# Substitutions in a minibinder against an Endozoicomonas pyrophosphokinase

The target is 2-amino-4-hydroxy-6-hydroxymethyldihydropteridine pyrophosphokinase, a folate-synthesis enzyme, from Endozoicomonas. The site spans its C-terminal strands and a neighbouring helix end.

Target sequence: MTRYFVGIGSNEKAVQNCAAMIRAVCSTFQSVCVSSVVRTPACGVDAPNYLNAVVSFEASLSLSELHRWCKALEKQLGRTRNRKGVCEADLDILEPGQVSEAFFQPLILQVQAFLEGTVSTVNLETVALQLDEQMRVGDAPCYFSQN

Starting 94-residue binder: MKPKYVLLLTITSPDEPPVTVRIDHDERGRILRVTGDGRSFLVAPVEPRIFRLTVRLDSGRTATALLRREDDGKLAAIDPDGRVIAESVDAEDQ

All structures and binding outcomes here are computed, not measured. Each round alters the template, the best binder so far, which stays in place unless a variant beats it.

## Round 1: L42->T, P45->R

Q: Hypothetically, would L42->T with P45->R make binding worse or better?

A: Far worse, by prediction. Originally, L42 rests against target M135, C142 and F144, and P45 against target F114, A140 and P141. Polar replacements probably suit these greasy patches poorly, though the variant cannot be reliably placed.

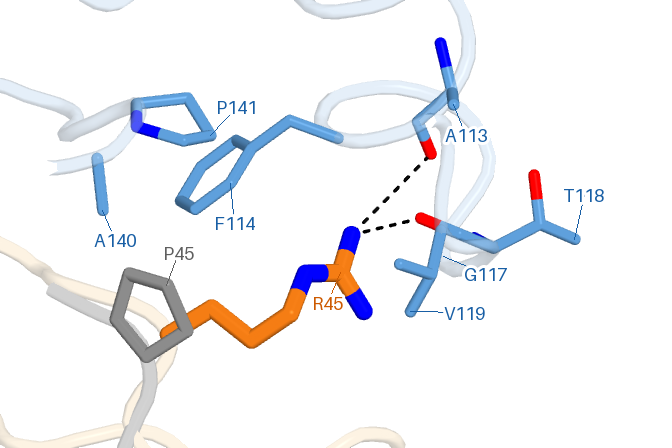
P45->R near target F114, A140 and P141, with the old side chain gray, the new orange and target residues blue. Only one of the repeated predictions is pictured each time, with dashes for its possible hydrogen bonds; only those that persist from model to model count as bonds in the text.

## Round 2: I31->T, L32->F

Q: Is the I31->T, L32->F variant going to bind worse?

A: Yes, predictions say worse. I31 leans on target Y143, which L32 only grazes. Threonine may cover that ring less well, but the new arrangement is uncertain.

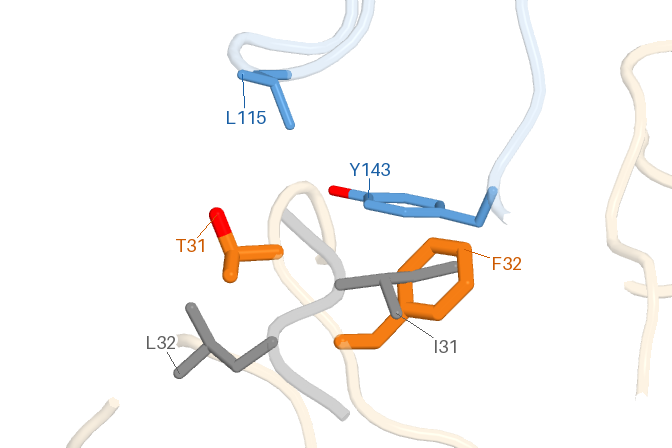
I31->T and L32->F near target L115 and Y143.

## Round 3: R30->Y, A44->N

Q: Is the interaction likely to be reinforced by R30->Y and A44->N?

A: No, it is predicted to be undermined. R30 lies against target L115, while A44 skims target P141 and C142. No dependable structure emerges to explain the loss.

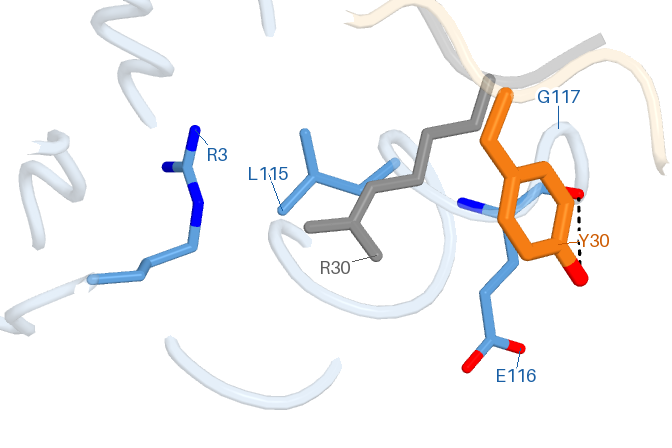
R30->Y near target R3, L115 and E116.

## Round 4: L42->V, R56->Y

Q: Is binding better after L42->V and R56->Y, or not?

A: Not better; it is computed to be worse. Valine shortens a hydrophobic contact, and tyrosine cannot reproduce R56's salt bridge to target D132. Either could matter, as the variant's placement is unresolved.

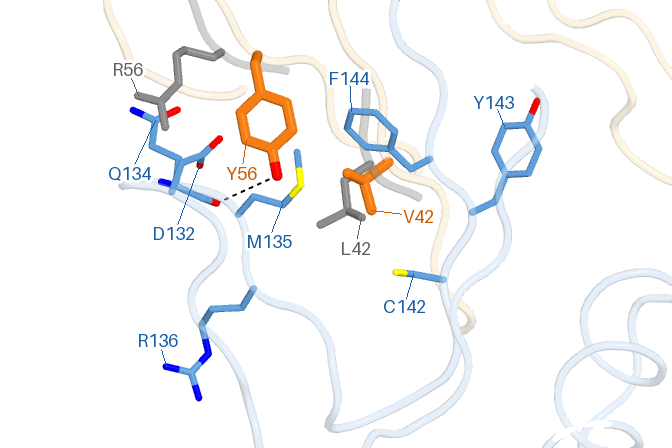
L42->V and R56->Y near target D132, M135 and F144.

## Round 5: V55->L, R56->Q

Q: Would V55->L with R56->Q make binding worse or better?

A: Worse, as modelled. V55 hardly reaches target M135, so losing R56's charge pairing with target D132 seems the likelier cause, although no trustworthy complex confirms it.

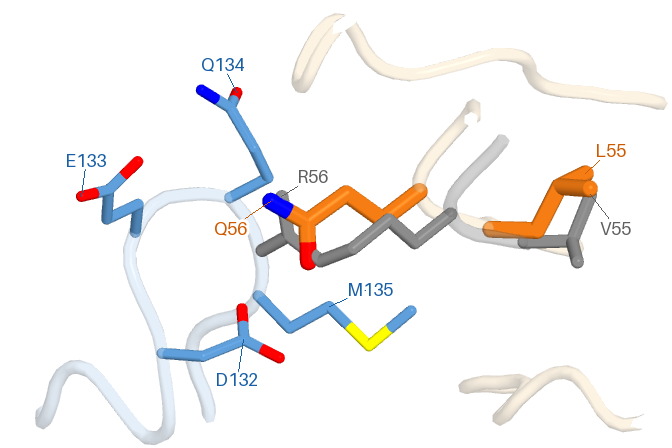
V55->L and R56->Q near target D132 and M135.

## Round 6: T35->V, P45->A

Q: Is the T35->V, P45->A variant going to bind worse?

A: No, about equally in the prediction. V35 still touches target N147. Alanine has the backbone NH that proline lacks, and A45 hydrogen-bonds to target P141, while binder P48 gains contact with target V119. Together they bring no net benefit.

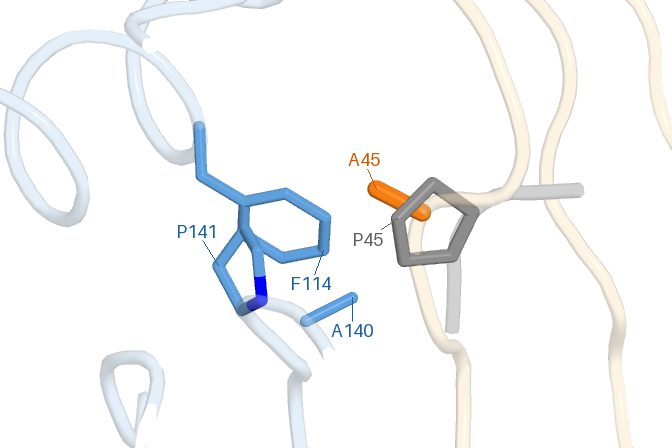
P45->A near target F114, A140 and P141.

## Round 7: R30->Y, F51->I

Q: Are R30->Y and F51->I likely to reinforce the interaction?

A: No, they are expected to undermine it severely. The variant finds no convincing placement. It fares worse than the earlier R30->Y pair, suggesting that F51's aromatic contact with target F114 matters.

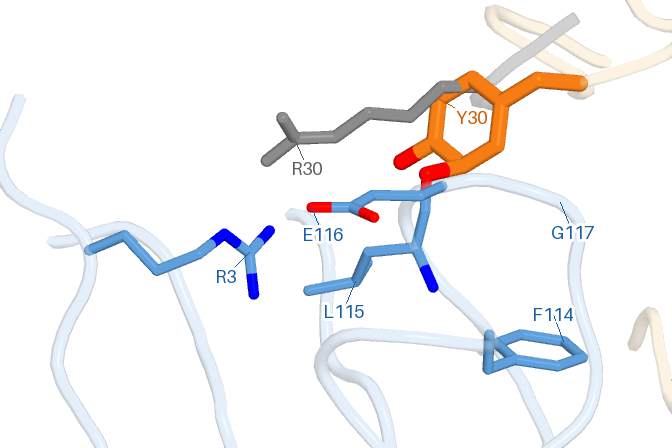
R30->Y near target F114, L115 and E116.

## Round 8: R39->Y, F41->V

Q: Is binding better after R39->Y and F41->V, or not?

A: Not better; predicted binding is about unchanged. These positions bond to target N147 and S145 through their backbones, which plausibly explains the tolerance. Both bonds persist, though binder T35 slips off target N147.

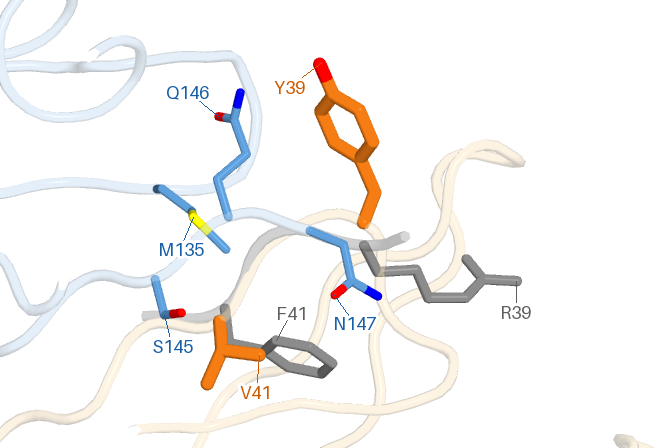
R39->Y and F41->V near target S145 and N147.

## Round 9: A44->P, T54->A

Q: Hypothetically, would A44->P with T54->A worsen binding or improve it?

A: Worsen it, by computation. A44 only brushes target P141 and C142, and T54 target M135. Proline may distort the binder strand that pairs with the target, but the resulting geometry is unclear.

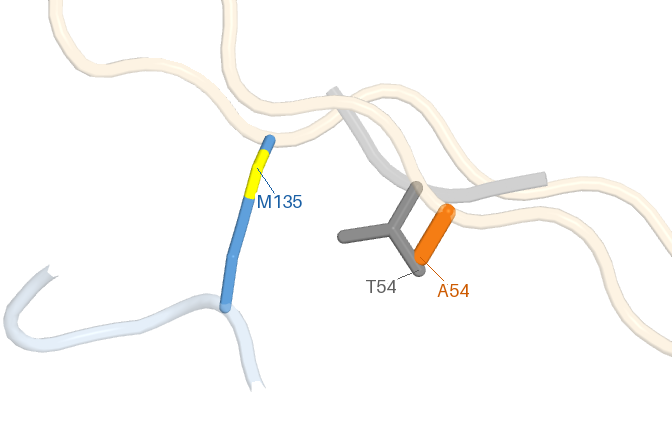
T54->A near target M135, with the variant laid onto the template's pose.

## Round 10: E16->D, R39->G

Q: Is the E16->D, R39->G variant going to bind worse?

A: No, it is predicted to bind far better, and becomes the template. G39 pairs backbones with target N147, which gains a hydrogen bond from binder G38 and loses contact with binder T35. Glycine's flexibility may help this turn fit. Position 16 has no lasting target contact, but neither substitution is tested alone.

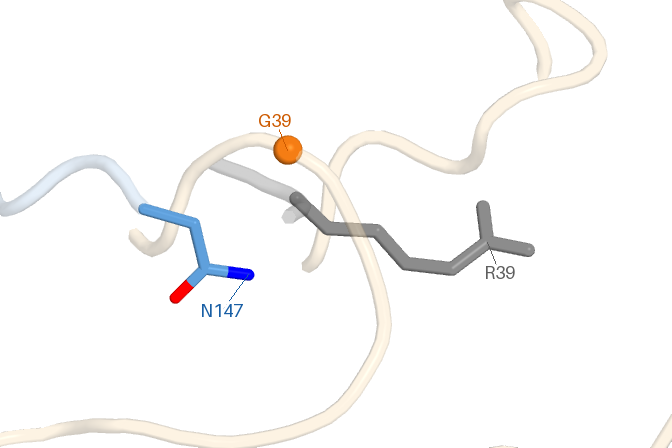
R39->G near target N147.

## Round 11: P45->A

Q: Is the interaction likely to be reinforced by P45->A alone?

A: Yes, reinforced as modelled, and it joins the template. A45 stays against target F114 and adds a backbone hydrogen bond to target P141, probably extending the strand pairing. Round 6's neutral result may reflect T35->V or the older template.

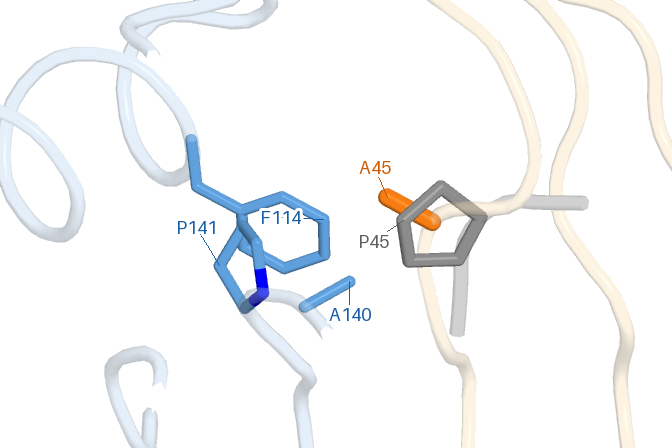
P45->A beside target F114, A140 and P141.

## Round 12: F41->M, P48->F

Q: Is binding better after F41->M and P48->F, or not?

A: Not better; the prediction is far worse. F41 lies against target N147, and P48 grazes target V119. With no reliable structure the cause is open, but the earlier tolerance of V41 casts suspicion on replacing the loop proline.

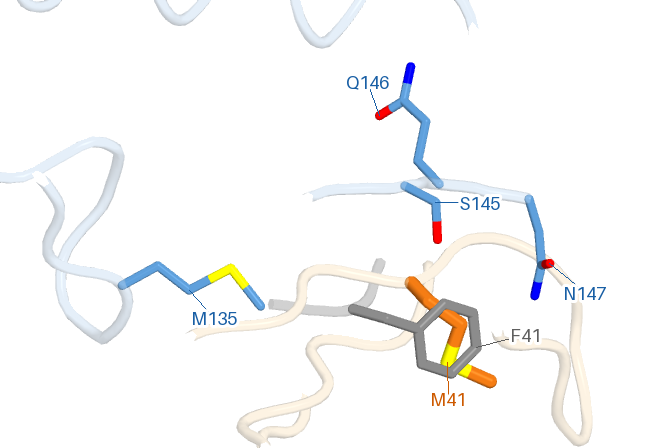
F41->M near target S145 and N147, with the variant laid onto the template's pose.

## Round 13: G36->H, T62->S

Q: Would G36->H with T62->S make binding worse or better?

A: Far worse, by prediction. H36 still hydrogen-bonds to target N147 and S62 still meets target Q134, but binder I31 and V34 both leave target Y143. Histidine's bulk may shift the sheet, outweighing a new salt bridge from binder R30 to target E116.

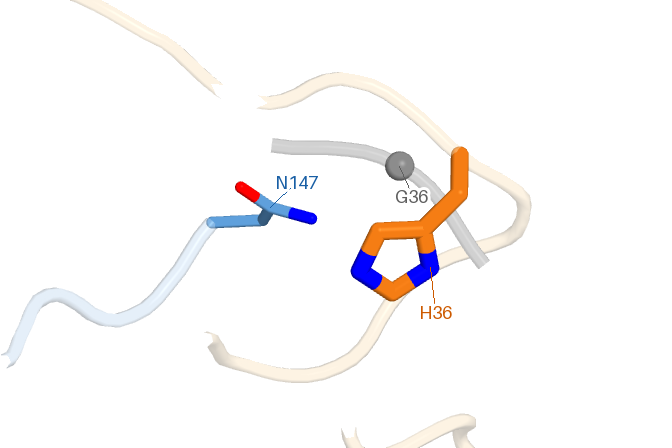
G36->H near target N147.

## Round 14: I31->L, V55->E

Q: Is the I31->L, V55->E variant going to bind worse?

A: Yes, computed binding is worse. L31 keeps the contact with target Y143, and E55 loses only a glancing one with target M135. Binder F41 also leaves target N147, but the contacts offer little explanation.

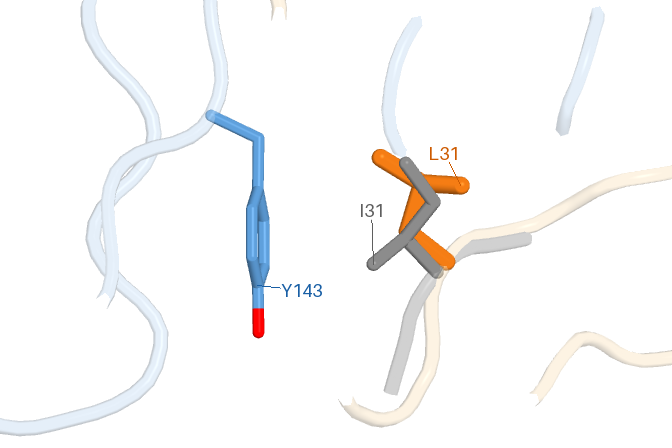
I31->L near target Y143.

## Round 15: L42->I, R56->H

Q: Are L42->I and R56->H likely to reinforce the interaction?

A: No, they are predicted to undermine it greatly. I42 no longer reaches target C142, and H56 trades the salt bridge with target D132 for hydrogen bonds to target Q134. Both lost shape and lost charge may contribute.

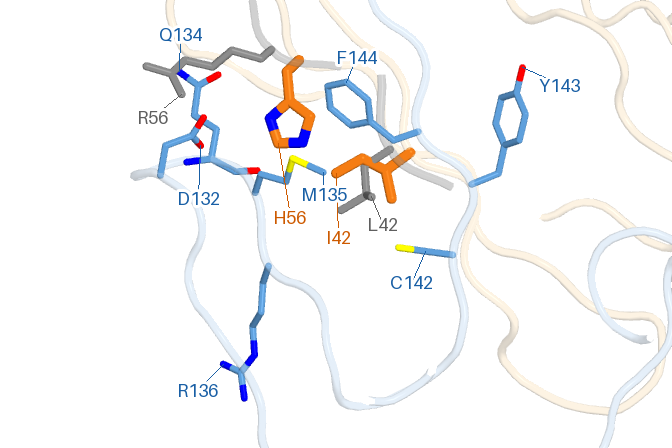
L42->I and R56->H near target D132, Q134 and C142.

## Round 16: R30->Q, L42->M

Q: Is binding better after R30->Q and L42->M, or not?

A: Not better; it is modelled as far worse. Q30 preserves the contacts with target L115, but M42 loses target F144, and binder V34 separates from target Y143 and S145. Hydrophobicity alone seems insufficient at position 42.

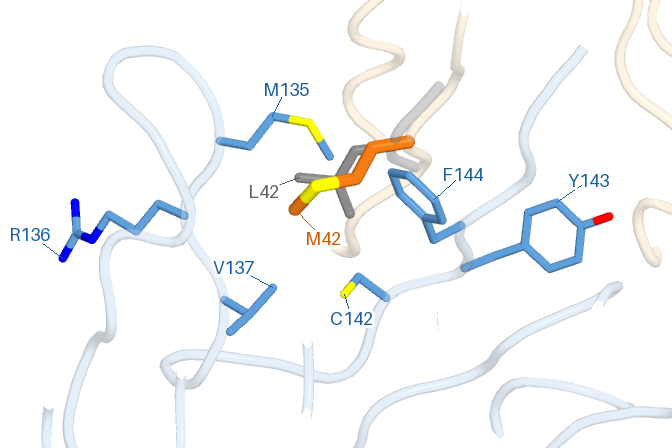
L42->M near target M135, C142 and F144.

## Round 17: S40->E, T64->S

Q: Hypothetically, would S40->E with T64->S make binding worse or better?

A: Better, by prediction, and both enter the template. E40 keeps target F144, loses target Q146 and approaches the like-charged target D132, which hardly explains a gain. Position 64 makes no stable contact. New hydrogen bonds from binder T62 to target Q134 may help.

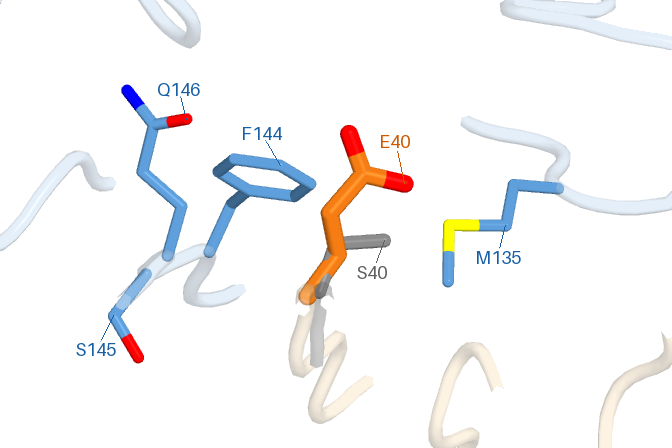
S40->E near target F144 and Q146.

## Round 18: R30->G, T35->A

Q: Is the R30->G, T35->A variant going to bind worse?

A: No, it is expected to bind better, and both are kept. G30 gives up arginine's hold on target L115 and E116, while position 35 still only skims target N147. Binder R56 gains a hydrogen bond to target Q134 as binder T62 loses one. These contacts leave the improvement unexplained.

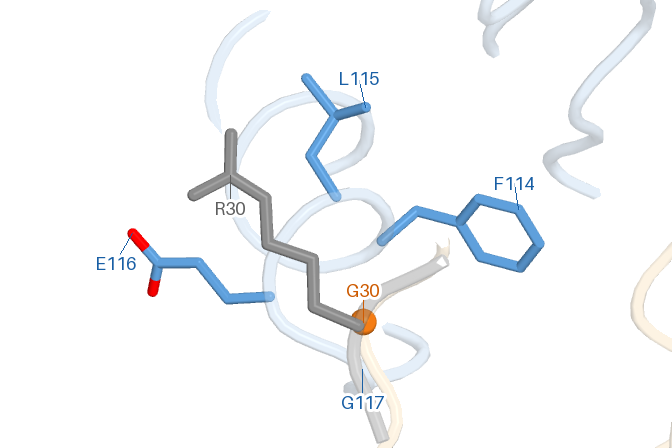
R30->G near target F114, L115 and E116.

## The final template: E16->D, R30->G, T35->A, R39->G, S40->E, P45->A, T64->S

Round 18 gives the best design, confidently modelled and predicted to bind far better than the start.

Final sequence: MKPKYVLLLTITSPDDPPVTVRIDHDERGGILRVAGDGGEFLVAAVEPRIFRLTVRLDSGRTASALLRREDDGKLAAIDPDGRVIAESVDAEDQ

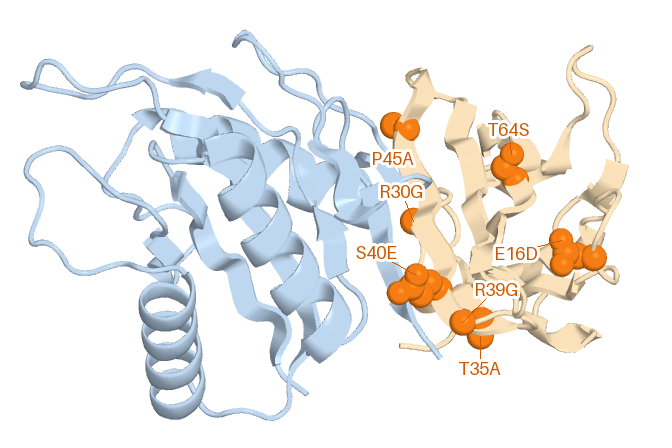
The final complex, with the target pale blue, the binder pale orange and side chains that differ from the start as orange spheres.

The predictions favor a binder strand whose backbone pairs with target P141, Y143, S145 and N147, through binder positions 45, 43, 41 and 39. Alanine at 45 supplies a hydrogen-bond donor, and glycine appears to suit 39.

Around that strand, they favor hydrophobic binder side chains: L42 against target M135, C142 and F144, I31 and V34 against target Y143, and aromatic F51 against target F114. Binder R56 provides a positive charge for target D132, while binder positions 30 and 35 can be small.

They disfavor replacing binder L42 or R56, even with similar residues, adding bulk at 36, or placing proline at 44. Each of these warnings rests on paired substitutions, so the blame on any one position remains an inference.